User: The target is a putative calmodulin from Trypanozoon.

Target sequence: MSFPKEWTDTWNLFDDRRSGSVTHSDVKHIIRSLGRRYTEAEFNELLHDIPDPIPYQSFVEIMQKPYNGPTEDDLRTALRAFDGNDSGQLKLSELITLLTSLGEKMPEAEVKQLLSEVHTNEDGRVNIDDLARFLCTPLPTTQPDIAELQKQLAGIS

Starting minibinder: SFTVRDYIFFIAYIANADDDELFDYYMDELEEEVAEDLDPEELEELRERMRKIWERARELKRRERAR

A model of the two together, with the target as the first chain:
Amino acid sequence: MSFPKEWTDTWNLFDDRRSGSVTHSDVKHIIRSLGRRYTEAEFNELLHDIPDPIPYQSFVEIMQKPYNGPTEDDLRTALRAFDGNDSGQLKLSELITLLTSLGEKMPEAEVKQLLSEVHTNEDGRVNIDDLARFLCTPLPTTQPDIAELQKQLAGIS
Amino acid sequence: SFTVRDYIFFIAYIANADDDELFDYYMDELEEEVAEDLDPEELEELRERMRKIWERARELKRRERAR
Repeated sequence: MSFPKEWTDTWNLFDDRRSGSVTHSDVKHIIRSLGRRYTEAEFNELLHDIPDPIPYQSFVEIMQKPYNGPTEDDLRTALRAFDGNDSGQLKLSELITLLTSLGEKMPEAEVKQLLSEVHTNEDGRVNIDDLARFLCTPLPTTQPDIAELQKQLAGIS
Repeated sequence: SFTVRDYIFFIAYIANADDDELFDYYMDELEEEVAEDLDPEELEELRERMRKIWERARELKRRERAR
């Protein structure tokens, strides 16, 4: 059975020696880079019976499971739930306030930095469709580039 | 560790939970992640805020699927 080439290509970025296995930590990075944003509890469920390091075949079996995590439409719906006026726009300051209320896991500077990449109107509002699309787009510099840099730095030692 | 973007997606997971059981499951996980930063009253307020968001998101989905 044929699998998306992207799965193998992403795996090979972490298994650059072609050993056929990666650590549990590495496989989480691979899966997240492929757009599946499982929680830590969900990863623990997925991996609890799988050895560490994990073989390629086990990674493929995980990726063959249906992924029911948030789509772009689901994220749009979640963002609309913050929009009490159902205007299609969200006041960015209100979103920042909600996110930073999670404490030090959501530092205000990092939240603002992430959200500064999205166009805001003169009123400080962002189009919900644009925000959802931005958050769902895999950034070459955020997910795969971080993993690539980590591998490069580990190789340099 | 989770990035800010990962936490935003986690909130989206919660808002789109299909039922009370899944909502509670994901909220328990979120609360465990932030428990060192929030006191019990703040955790309770977070859960109530997320429940309102969840209920609104379910209402919005029903409207979009109206026959």

All structures and outcomes here are computed predictions, not measurements.

Were the binder to carry Y26F+E36G+L38F, how would it fare?

Model: Likely worse than the starting design, which remains the working design. Binder Tyr26 loses its hydrogen bond to target Glu42, and Glu36 its salt bridge to target Lys105. Phe38 gains packing against target Leu102 and Gly103, apparently too little to compensate.

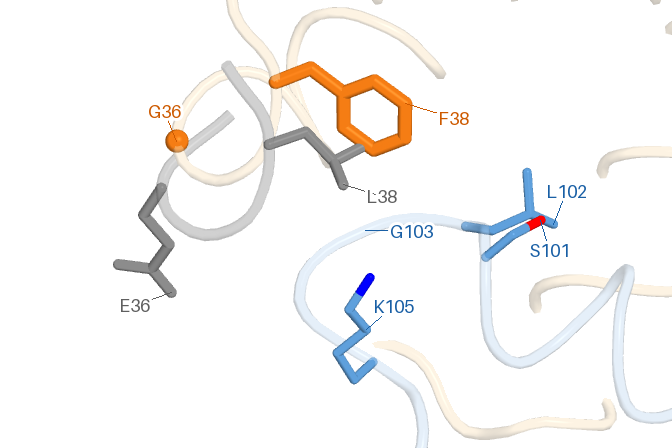
L38F and E36G near target Leu102, Gly103 and Lys105, with old side chains gray, new ones orange and target residues blue. Only one of the repeated predictions is pictured each time, with dashes for its possible hydrogen bonds; the text goes by what most predictions agree on, which may be fewer bonds.

User: Would you expect F9D+V34M+L60W to destabilise the complex?

Model: No, stability likely stays about the same, so the working design stands. Binder Phe9 lies against target Arg37, Pro70, Leu75, Leu135 and Cys136. Asp9 keeps only Pro70 and Arg37, but forms a salt bridge with the latter. The pose shifts, with Met34 meeting target Lys105 and Trp60 trading target Ala81 for Thr77. Gains and losses may cancel.

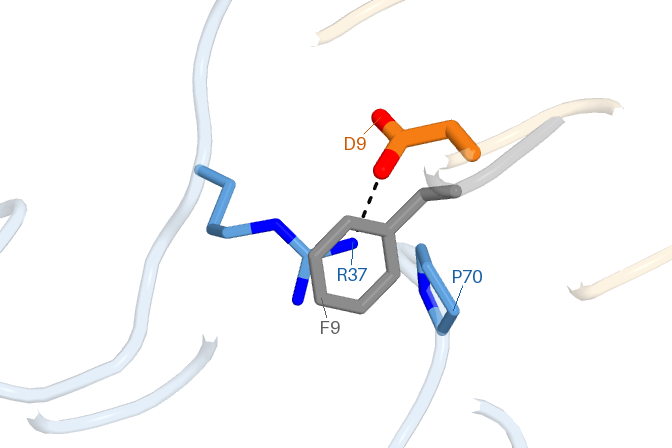
F9D beside target Arg37 and Pro70, with the old binder laid onto the new pose.

User: Would I11A+E33D+L38Y+L60A loosen the binder's hold?

Model: Yes, the predicted hold is far looser, and no reliable pose emerges. Binder Leu60 normally rests on target Arg80 and Ala81, while the other replaced residues only graze the target. Trimming Ile11 and Leu60 may remove hydrophobic support, but no single replacement can be blamed.

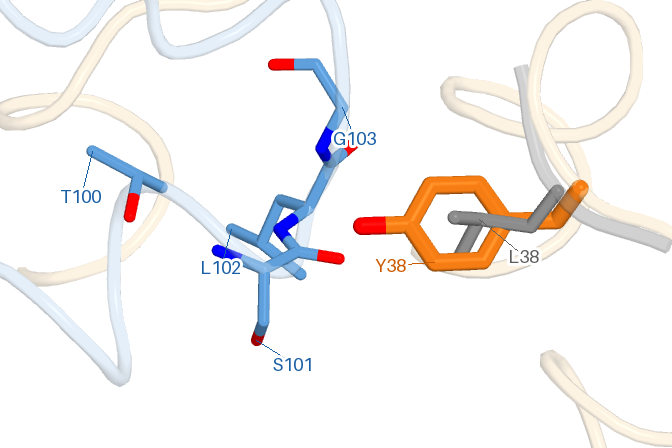
L38Y near target Ser101, Leu102 and Gly103, with the variant laid onto the earlier pose.

User: How would Y7H+F9M fare against the working design?

Model: Likely worse. On the binder's first helix, His7 keeps target Met106 but loses Lys105. Met9 keeps target Arg37 and Pro70 but loses Leu75, Leu135 and Cys136. Both cover less surface than the original rings, with no new salt bridge in exchange.

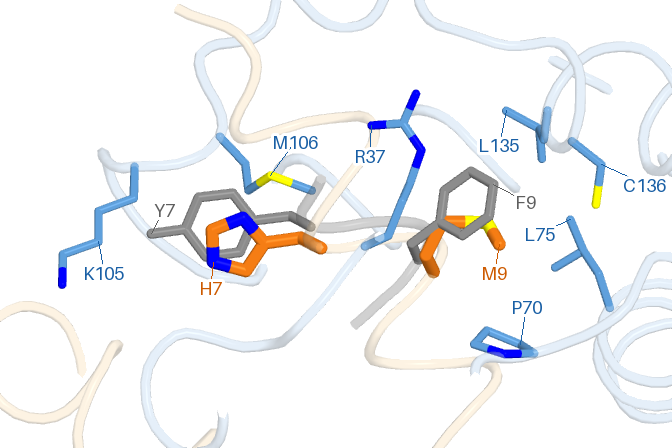
F9M and Y7H near target Arg37, Pro70, Leu75 and Met106.

User: Would D6I+I53M destabilise the complex?

Model: Yes, it is likely destabilised severely, with no dependable pose. Isoleucine cannot make binder Asp6's salt bridge to target Arg37, and flexible methionine may fit target Phe82 less well than Ile53 does. Either could be responsible.

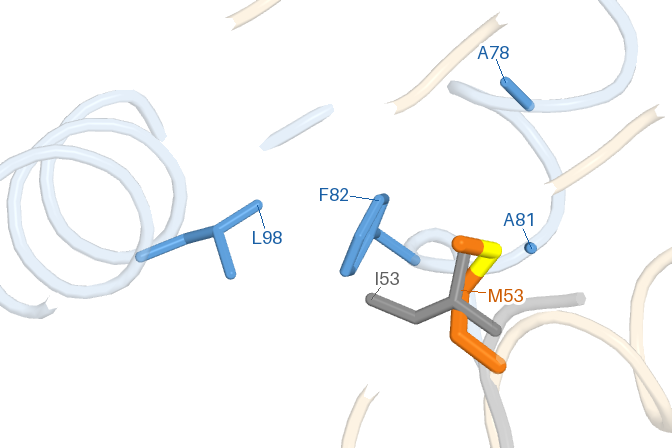
I53M near target Ala81, Phe82 and Leu98.

User: Would you expect E33D+R49D to loosen the hold?

Model: Yes, it is predicted to loosen. Binder Arg49 reaches from the third helix to target Leu98 and hydrogen-bonds to Ser101, whereas the shorter Asp49 meets only Leu102. Asp33 also loses a faint contact with target Lys105. Lost reach is a plausible cause.

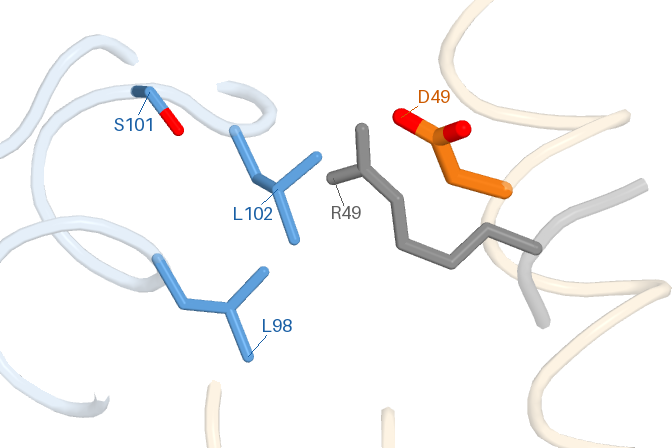
R49D near target Leu98, Ser101 and Leu102.

User: Were the binder to carry V4A+R5L+Y25R, how would it fare?

Model: Likely better, and this becomes the working design. Binder Arg5 hydrogen-bonds to the target backbone but sits near the target's Arg37, another positive charge. Leu5 gives up those bonds and packs against Arg37 and Leu135, plausibly relieving repulsion. Ala4 has much less contact than valine around target Met106 and Val111, and Arg25 has no lasting contact. The round doesn't separate their contributions.

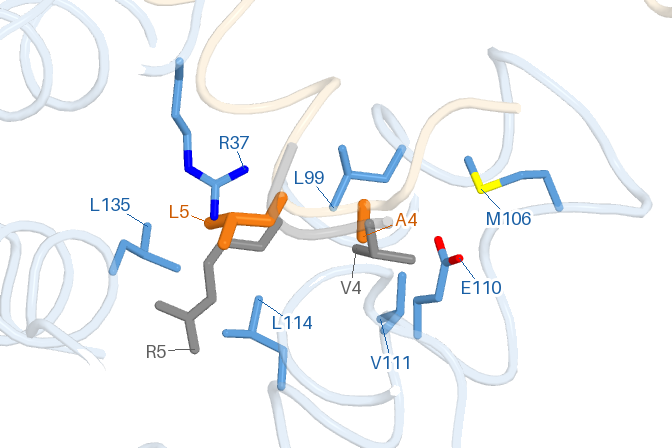
R5L and V4A near target Arg37, Met106, Val111 and Leu135.

User: Would you expect Y26N+R56F to destabilise the complex?

Model: Yes, a large destabilisation is predicted, and the binder cannot be placed reliably. Its Tyr26 rests on target Thr39, and its Arg56 on target Ala81. Asparagine may be too short for the first contact, or a rigid ring awkward at the second.

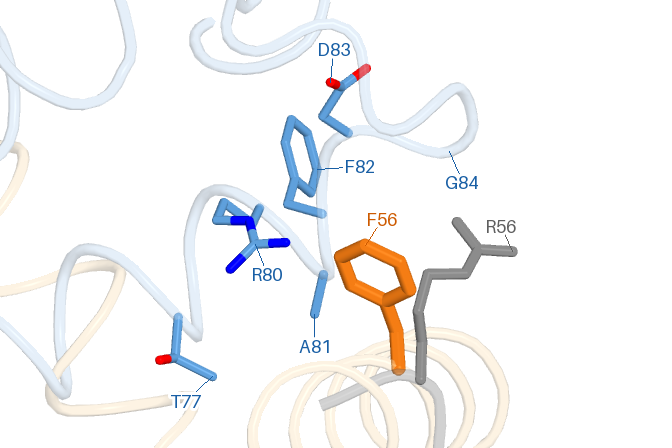
R56F near target Arg80, Ala81 and Phe82, with the variant laid onto the earlier pose.

User: Would F2L+L5R+D37S loosen the hold?

Model: Yes, it likely loosens. Binder Arg5 regains a backbone hydrogen bond to target Leu135 but loses leucine's packing on Arg37 and Leu135, and restores a positive charge there. Leu2 stays peripheral, and Ser37 moves from target Gly103 to Glu104. Arginine is the natural suspect.

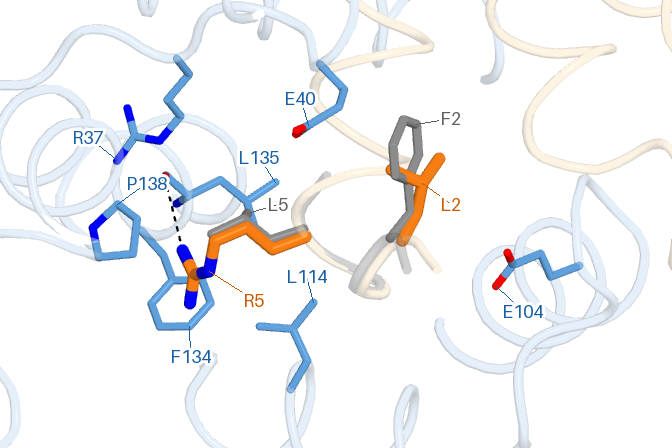
L5R and F2L near target Arg37, Glu40, Leu114 and Leu135.

User: How would L5S+I8L+D37S+A57V compare with the working design?

Model: Likely worse. Binder Ser5 hydrogen-bonds to target Arg37 but no longer covers Leu135. Leu8 keeps target Leu99 and Leu135, Ser37 keeps Gly103, and Val57 gains Thr77. Lost hydrophobic packing at position 5 may outweigh the new bond.

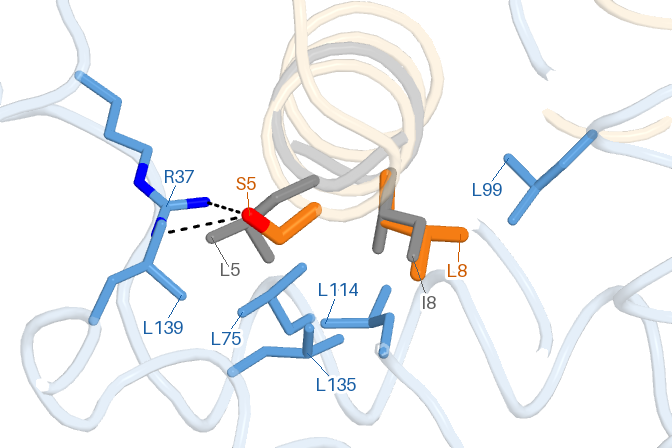
I8L and L5S near target Arg37, Leu99 and Leu135.

User: Would A4V+L5M+L38E+L46I destabilise the complex?

Model: Yes, it is likely destabilised. Yet binder Val4 recovers packing on target Met106, Glu110, Val111 and Leu114, Met5 adds Leu114, and Ile46 keeps Leu102. Glu38 touches target Gly103, and its charge near target Glu104 could be costly, but the contacts offer no clear explanation.

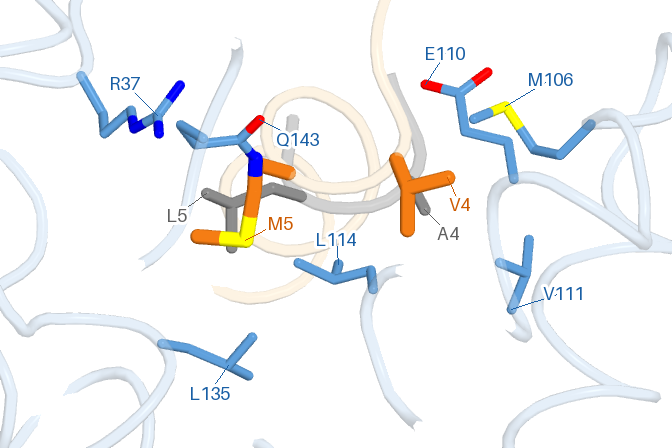
A4V and L5M near target Arg37, Met106, Val111 and Leu114.

User: Would you expect L5W+I8F+F9V+L60E to loosen the hold?

Model: Yes, the predicted loosening is large. Binder Trp5 and Phe8 still reach target Leu135, but Val9 retains only Arg37, and Glu60 merely brushes target Arg80. Binder Asp6 also loses its salt bridge. The larger rings may crowd the first helix while packing is lost at positions 9 and 60.

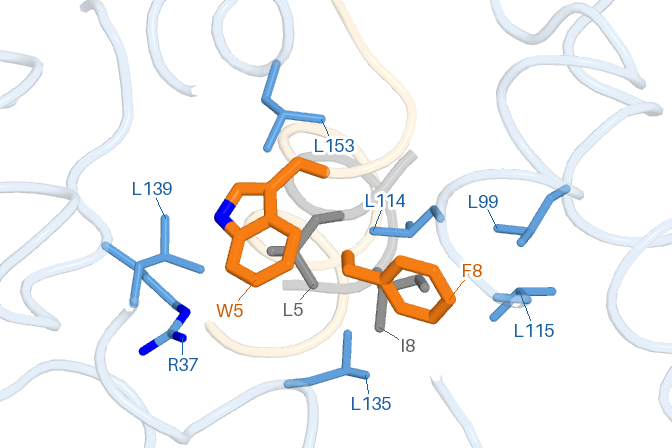
L5W and I8F near target Arg37, Leu99, Leu114 and Leu135.

User: Were the binder to carry F2L+F10L, how would it fare?

Model: Likely better, making this the new working design. Binder Leu2 only grazes target Glu40, and Leu10 has less contact with target Thr39 than phenylalanine does. Binder Ile11 switches from target Leu98 to Phe82. The helix may seat differently, though the contacts don't explain the gain.

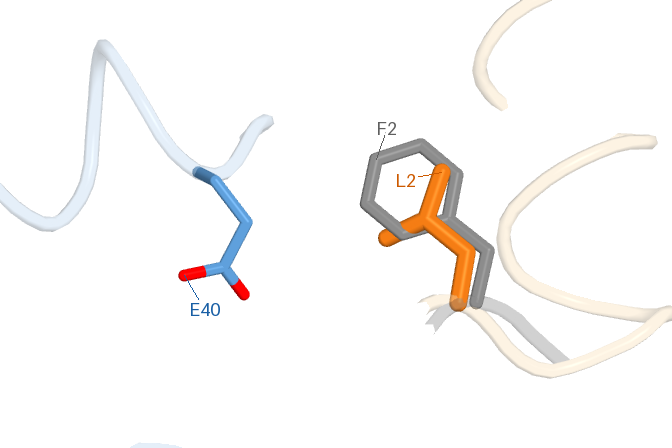
F2L beside target Glu40.

User: Would L5I+F9Y+K61R destabilise the complex?

Model: No, predicted stability is about the same, and the working design stays. Binder Ile5 matches leucine's contacts with target Arg37, Leu114 and Leu135. Tyr9 keeps most of phenylalanine's packing and hydrogen-bonds to Leu135's backbone. Meanwhile Arg61 eases off target Thr77, and binder Tyr26 loses its bond to target Glu42.

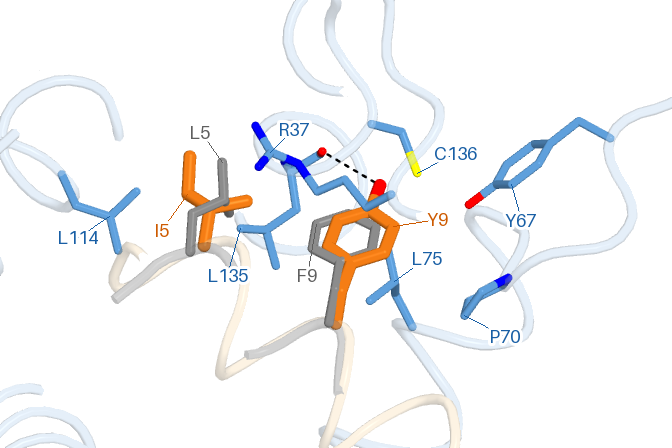
F9Y and L5I near target Arg37, Pro70, Leu75 and Leu135.

User: Would T3S+D37S loosen the hold?

Model: No, the predicted hold is essentially unchanged, so neither is adopted in this round. Binder Ser3 skims the target, while Ser37 stays on target Gly103 and hydrogen-bonds to Glu104's backbone. Binder Ala4 gains a backbone bond to target Glu110. These additions seem to matter little.

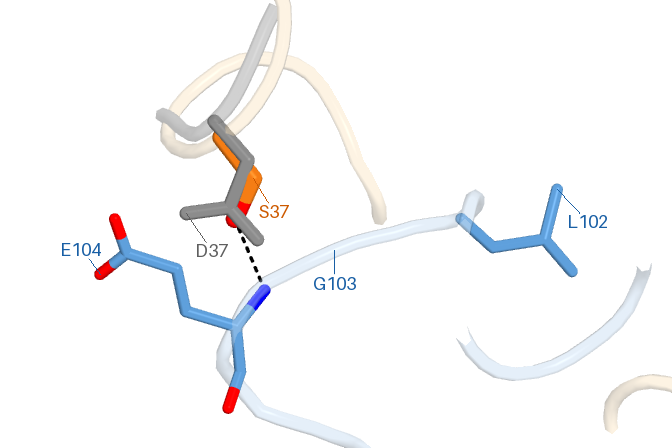
D37S near target Leu102, Gly103 and Glu104.

User: How would T3S+D24E+D28N+D37S fare against the working design?

Model: Likely better, and all four are carried forward. Binder Ser3 remains marginal, Ser37 rests on target Gly103, and Leu38 now packs on target Leu102. The previous round points to D24E and D28N, alone or in concert with the serines. Neither makes steady target contact, so an indirect effect through second-helix stability or charge is possible.

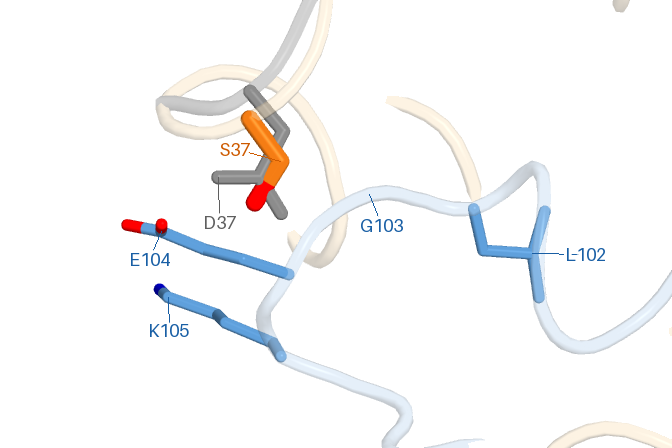
D37S near target Gly103, Glu104 and Lys105.

User: Which design is best overall, and what does this target want?

Model: The best carries F2L+T3S+V4A+R5L+F10L+D24E+Y25R+D28N+D37S. It is predicted to bind far better than the start, with a confidently modelled interface.

Final sequence: SLSALDYIFLIAYIANADDDELFERYMNELEEEVAESLDPEELEELRERMRKIWERARELKRRERAR

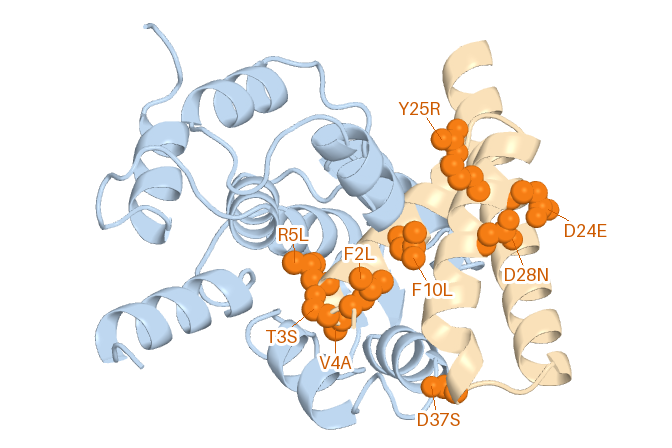
The final complex, with the target pale blue, the binder pale orange and side chains that differ from the start as orange spheres.

The predictions favor a largely hydrophobic first helix. Binder position 5 suits leucine or isoleucine against target Arg37, Leu114 and Leu135, and Ile8 covers target Leu99 and Leu135. Position 9 suits phenylalanine or tyrosine over target Pro70 and Leu75, although a variant with aspartate bridging to Arg37 holds level. Positions 2, 4 and 10 can be smaller than at the start.

They also favor keeping binder Asp6 paired with target Arg37, Tyr7 on target Met106, and Tyr26 by target Thr39 and Glu42. On the third helix, Arg49 and Ile53 meet target Phe82, while Arg56 and Leu60 cover target Ala81.

The predictions argue against arginine or serine at binder position 5, methionine or valine at 9, aspartate at 49, and alanine or glutamate at 60. Because replacements come in groups, these preferences are inferences, and extra contacts alone are no assurance of a better design.